Engineer: The target is the SUMO-conjugating enzyme UBC9 from Ancylostoma.

Target sequence: MAGIAAGRLAEERKAWRKDHPFGFIAKPVKNPDGTLNLFNWECAIPGKKDTIWEGGLYKIRMLFKDDFPSTPPKCKFEPPLFHPNVYPSGTVCLSLLDENKDWKPSITIKQLLIGIQDLLNNPNPDDPAQAEAYQIFCQNR

Starting minibinder: GRRRFLKRAIQLQQALARKGSLKAVEEAKKELERLIEEVTSDPKERRLLRRFLRGMIRNVRNVIRSR

Analyst: Every structure and binding change here is predicted, not measured.

Engineer: How does F52→W/M56→W in the binder's third helix affect binding?

Analyst: Predicted binding goes down, so the starting sequence remains the working design. F52 sits against the target's F82, A133, I136 and F137, and M56 also meets F82. Neither tryptophan can be placed confidently, suggesting too much bulk for this hydrophobic patch.

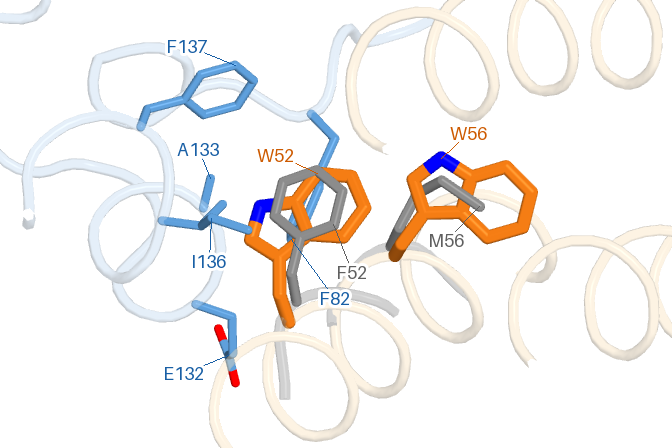
F52→W/M56→W near target F82, I136 and F137, with old side chains gray, new ones orange and target residues blue. In every panel, a dashed line is a polar contact in that particular model; the text goes by what most predictions agree on, which may be fewer bonds.

Engineer: True or false: A17→S/R18→E, in the first helix, binds about as well as the working design.

Analyst: False; it is predicted to bind better and becomes the working design. Serine keeps alanine's contact with target P79. R18 only grazes that proline, whereas E18 forms a salt bridge with target K59. Charge pairing is the likely benefit, though the changes come together.

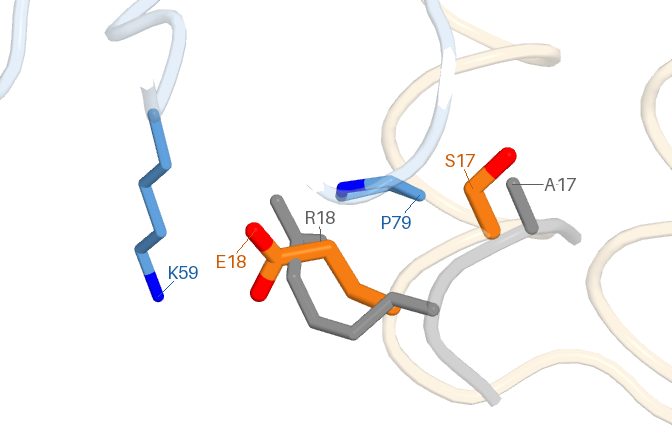
A17→S/R18→E beside target K59 and P79.

Engineer: Suppose I introduce K23→E/N59→L. What happens?

Analyst: Predicted binding increases, and both changes carry forward. Position 23, in the second helix, has no lasting target contact either way. Binder N59 hydrogen-bonds to the backbone of target P80 and touches F82. Leucine gives up that bond but nestles against P80, L81, F82 and P88, and this wider hydrophobic contact probably outweighs the loss.

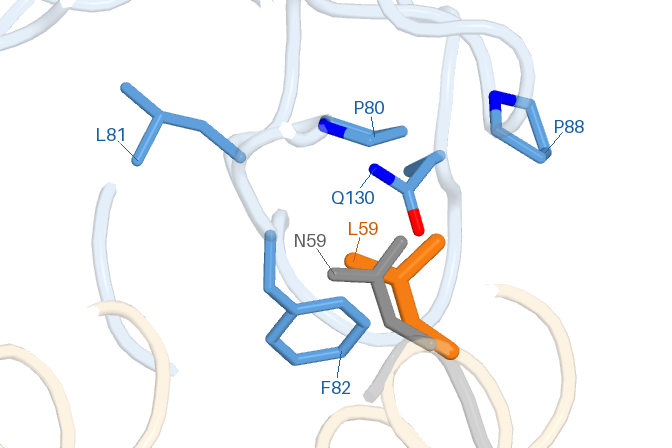
N59→L among target P80, L81, F82 and P88.

Engineer: What does R3→K/V60→I do to affinity?

Analyst: It leaves predicted affinity about the same, so neither change is kept. Lysine retains arginine's contact with target I52 but loses T51 and a hydrogen bond to the D50 backbone, which seem dispensable. Neither residue at binder position 60 steadily engages the target.

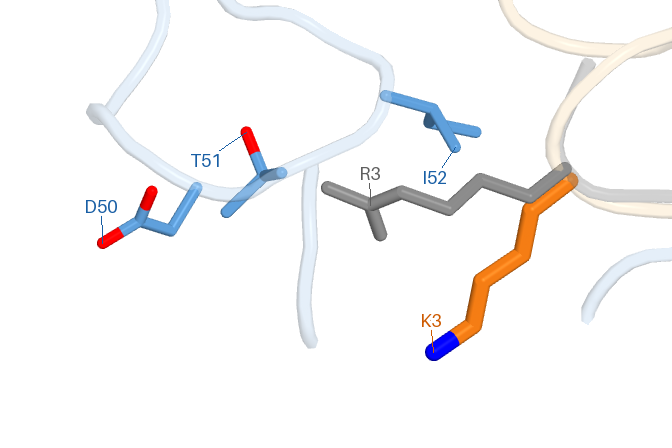
R3→K near target D50, T51 and I52.

Engineer: Is binding enhanced by K7→W/S17→F?

Analyst: No, the prediction is diminished binding. W7 keeps lysine's contact with target I52 and adds a hydrogen bond to the E54 backbone, while F17 stays on P79. However, binder Q13 loses target F82, and binder L59 loses P88. The large rings may shift how the helices sit.

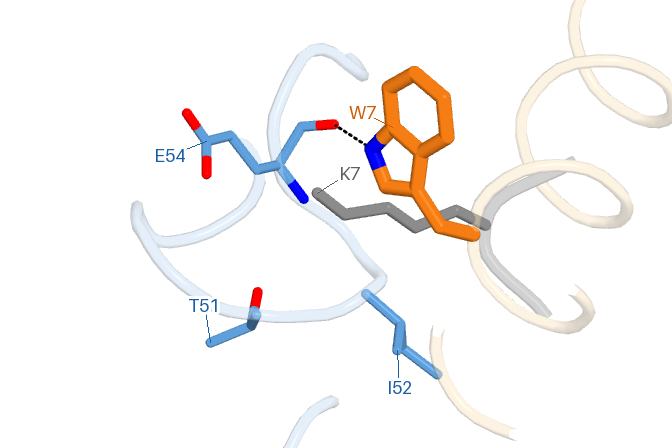
K7→W beside target T51, I52 and E54.

Engineer: How does binding respond to R2→E/R58→Q?

Analyst: It is essentially unaffected in the prediction, and the working design stands. E2 still hydrogen-bonds to target N140 but loses arginine's contact with I136. Q58 gives up the salt bridge to target E132. That bridge appears nonessential, perhaps because water competes well for surface charges.

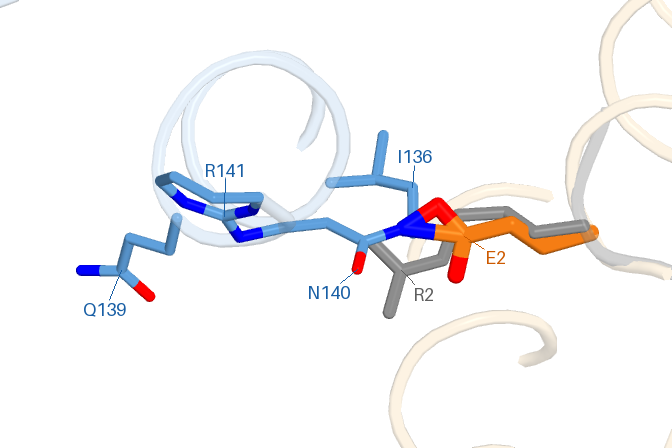
R2→E near target I136 and N140.

Engineer: My claim is that R2→K/V63→R binds about as well as the working design. True?

Analyst: False; it is predicted to bind worse. K2 still touches target I136 and N140 but loses the hydrogen bond to N140's backbone. V63 rests on target P80, and arginine reaches P79 as well. Either the lost bond or a charge beside nonpolar prolines could be the cost.

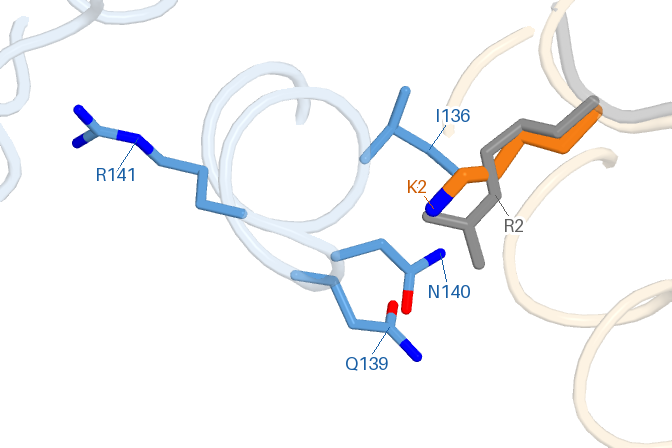
R2→K near target I136 and N140.

Engineer: What happens if I introduce L48→I/R51→N in the third helix?

Analyst: Predicted binding stays put, and the variant is set aside. Isoleucine keeps leucine's contact with target I136 but drops Q135 and N140. The short N51 loses arginine's hydrogen bond to Q135. These polar neighbours seem to contribute little.

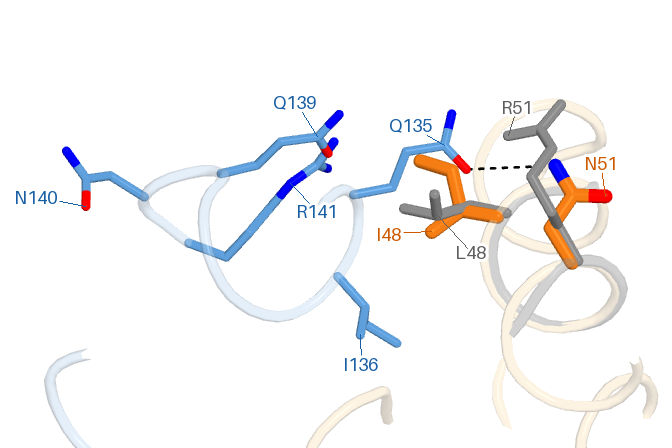
L48→I/R51→N beside target Q135, I136 and N140.

Engineer: What does S17→M/G55→T do to affinity?

Analyst: It sharply reduces predicted affinity. M17 extends from target P79 to P80. G55 lies just within reach of target F82 and E132; threonine presses on F82, and binder R58 loses its bridge to E132. Since losing that bridge is tolerated earlier, I suspect crowding, or threonine's poor fit in a helix, though M17 may share the blame.

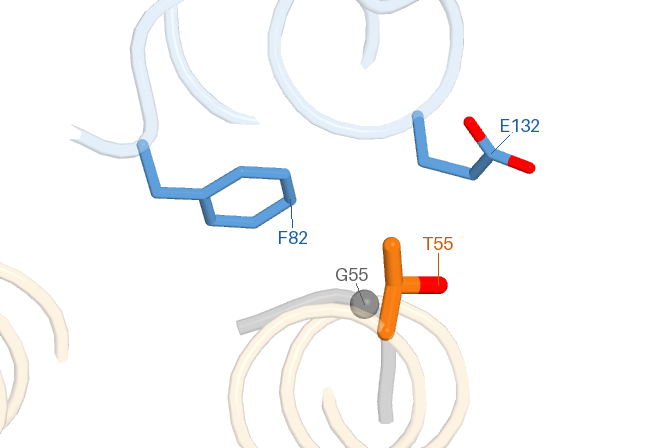
G55→T beside target F82 and E132.

Engineer: Does F52→L/R58→K enhance binding?

Analyst: No, modelled binding is diminished. Leucine touches the same target F82, I136 and F137 as phenylalanine, but K58 loses the E132 bridge and binder Q13 slips off F82. Given the neutral result with Q58, the likelier cause is that leucine fills this aromatic patch less well.

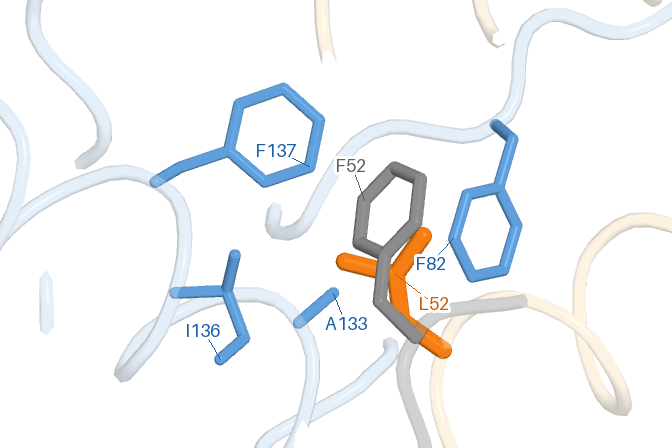
F52→L against target F82, I136 and F137.

Engineer: How is binding affected by Q14→M/L59→T?

Analyst: It goes down steeply in the prediction. Methionine, like glutamine, lies against target Y58. Threonine keeps P80 and F82 but loses leucine's contacts with L81 and P88. A small polar side chain probably leaves this hydrophobic site underfilled.

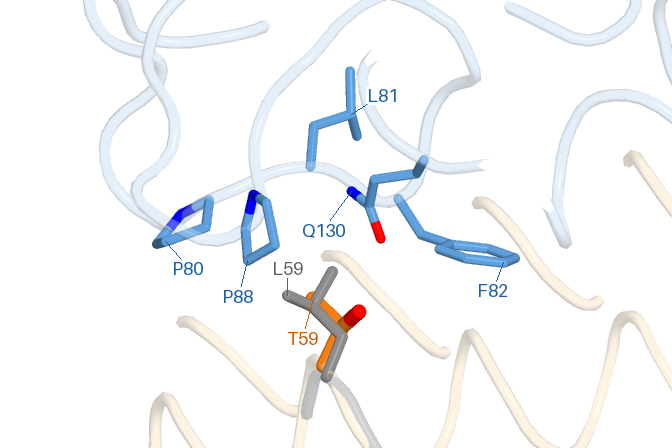
L59→T among target P80, L81, F82 and P88.

Engineer: True or false: L6→M/L59→M and the working design bind about equally.

Analyst: True, as predicted, so both leucines stay. M6 keeps target I52 and I136 and adds F137. M59 keeps P80, L81 and F82 while losing P88. Flexible, nonpolar methionine seems a fair substitute, although a gain and a loss could be cancelling.

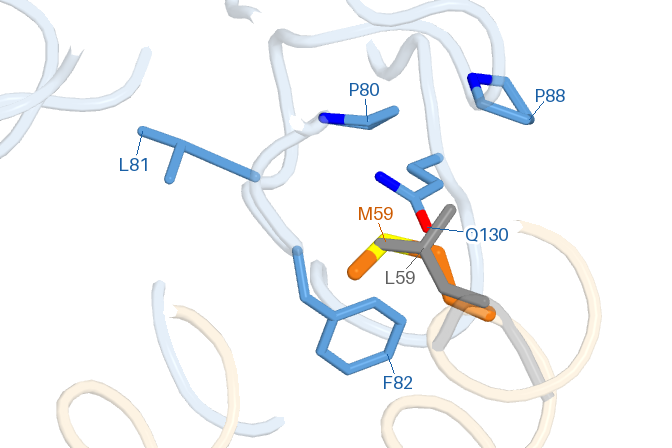
L59→M among target P80, L81, F82 and P88.

Engineer: Say I introduce L6→F/G55→E. What happens to binding?

Analyst: It is expected to decrease. F6 adds target N140 to leucine's I52 and I136, but binder R2 and L48 both lose I136, as though the ring displaces them. E55 fills glycine's space against target F82 and E132, where like charges may repel.

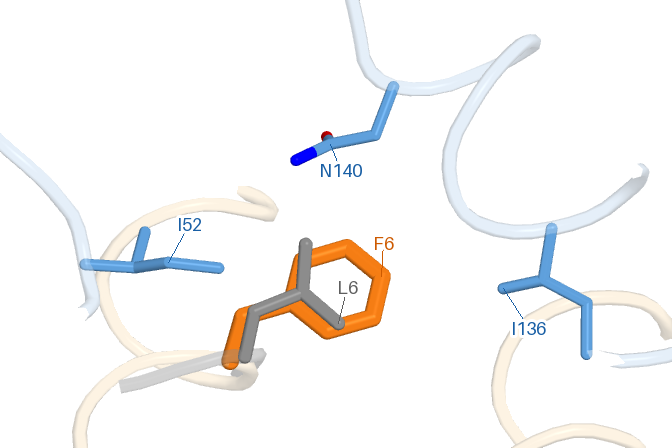
L6→F near target I52, I136 and N140.

Engineer: And what does K7→N/G55→M do to affinity?

Analyst: It reduces predicted affinity. N7 stays on target I52 and adds hydrogen bonds to the I52 and E54 backbones, and binder R51 gains a salt bridge to E132. But as M55 settles against target F82 and E132, binder Q13 and M56 lose F82. Crowding there may outweigh the new polar contacts.

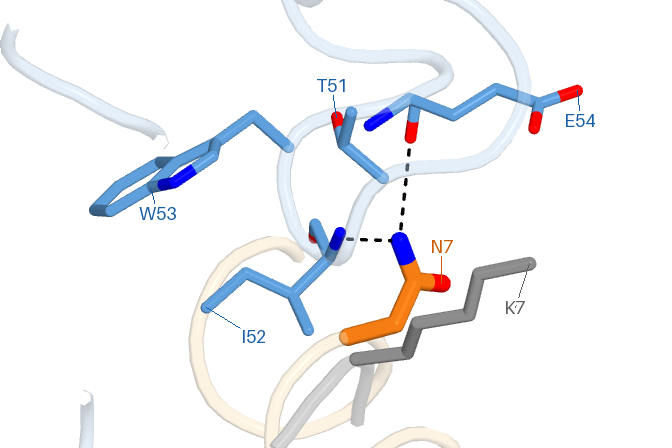
K7→N beside target I52, W53 and E54.

Engineer: Is binding enhanced by R51→I/M56→F?

Analyst: No, it is predicted to weaken. I51 trades arginine's hydrogen bond to target Q135 for contact with E132, putting a nonpolar group beside a charge. F56 touches target F82 just as methionine does, though its rigid ring may fit less well. The contacts don't settle which change matters.

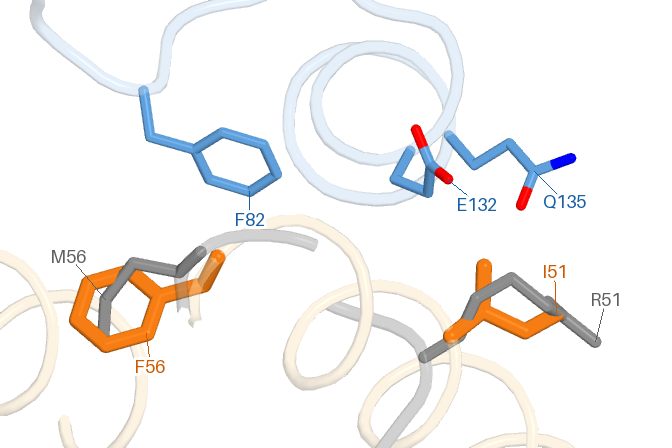
R51→I/M56→F near target F82, E132 and Q135.

Engineer: How does R2→Q/M56→Q affect binding?

Analyst: Predicted binding goes down. Q2 loses arginine's hold on target N140 and only brushes I136. Q56 still meets target F82, but a polar amide is probably a poorer partner for that ring than methionine's thioether.

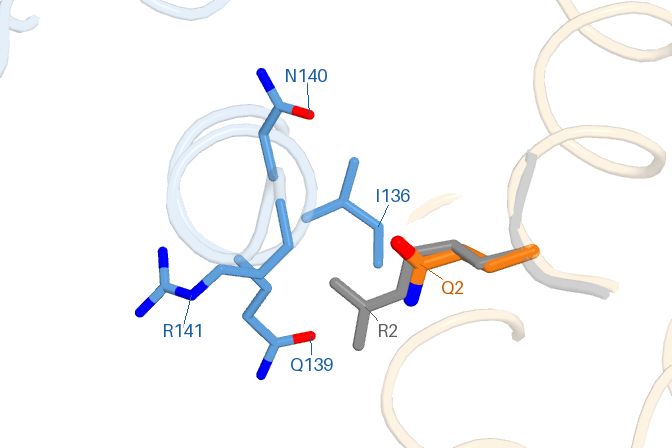
R2→Q near target I136 and N140.

Engineer: Claim: G55→A/L59→F binds about as well as the working design. True or false?

Analyst: False; predicted binding is better, and this becomes the working design. Alanine turns glycine's glancing approach to target F82 and E132 into packing. F59 keeps leucine's P80, L81 and F82 and swaps P88 for Q130, while binder Q14 gains a hydrogen bond to the target's L57 backbone. A helix-favoring methyl and a broad ring plausibly both help, but neither is isolated.

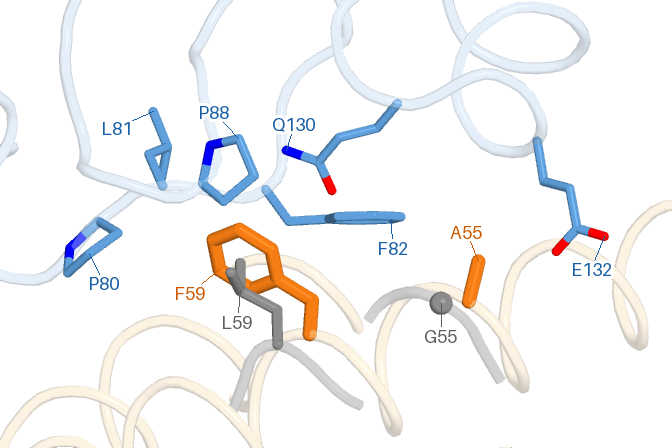
G55→A/L59→F near target P80, L81, F82, Q130 and E132.

Engineer: What happens if I introduce L6→Y/K7→A?

Analyst: Predicted binding decreases. Both positions still touch target I52, but tyrosine loses leucine's contact with I136, and binder L48 and R51 let go of target Q135. As with phenylalanine, a ring at position 6 may be too bulky, although shortening K7 could also matter.

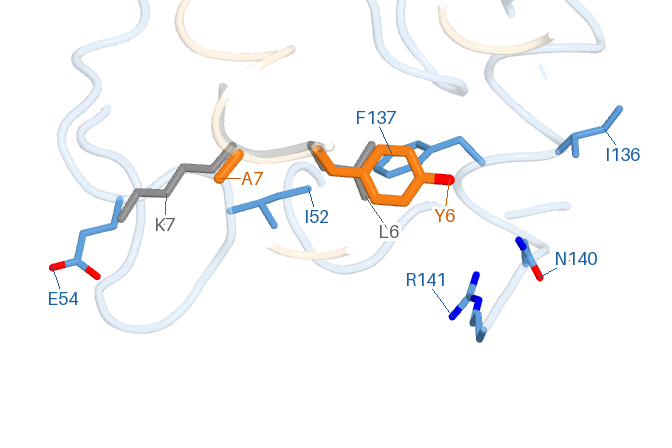
L6→Y/K7→A near target I52, E54 and I136.

Engineer: What does L48→M/M56→A do to affinity?

Analyst: It reduces it in the prediction. M48 keeps target I136 and exchanges Q135 for N140. A56 still touches target F82, but a methyl offers far less surface than methionine, which is the likelier cost.

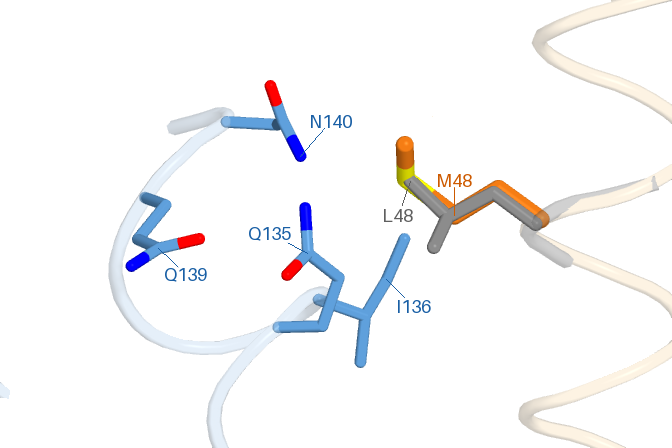
L48→M beside target Q135, I136 and N140.

Engineer: Which design is best overall?

Analyst: The one carrying A17→S/R18→E/K23→E/G55→A/N59→F. It is predicted to bind far better than the start, with a confidently modelled interface.

Final sequence: GRRRFLKRAIQLQQALSEKGSLEAVEEAKKELERLIEEVTSDPKERRLLRRFLRAMIRFVRNVIRSR

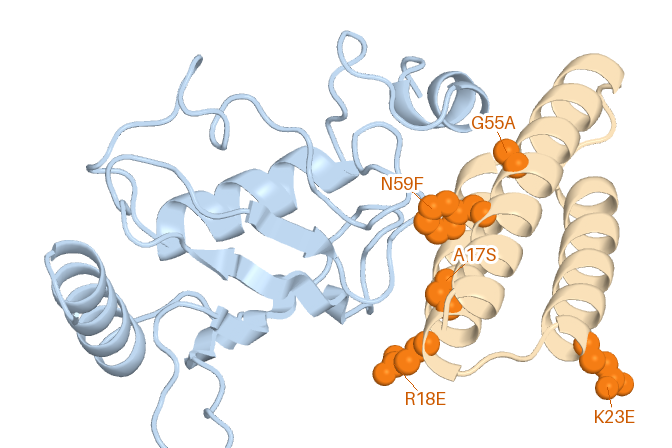
The final complex, with the target pale blue, the binder pale orange and side chains that differ from the start as orange spheres.

Engineer: What does this target want from a binder?

Analyst: The predictions favor well-fitted hydrophobic packing, though paired changes make each position's preference an inference. The binder's third helix surrounds target F82: F52 also meets I136 and F137, M56 outperforms the larger, smaller and polar replacements tried, position 55 favors a tiny residue such as alanine, and position 59 favors a large nonpolar one against P80 and L81.

On the first helix, leucine or methionine at 6 spans target I52 and I136, and the unchanged I10 covers I52, W53 and Y58. A small residue at 17 suits target P79, and glutamate at 18 pairs with target K59.

The polar contacts of binder R3, R51 and R58 look more replaceable. The predictions disfavor rings at 6, bulk at 17, anything larger than alanine at 55, a small polar residue at 59, and tryptophans at 52 and 56 together.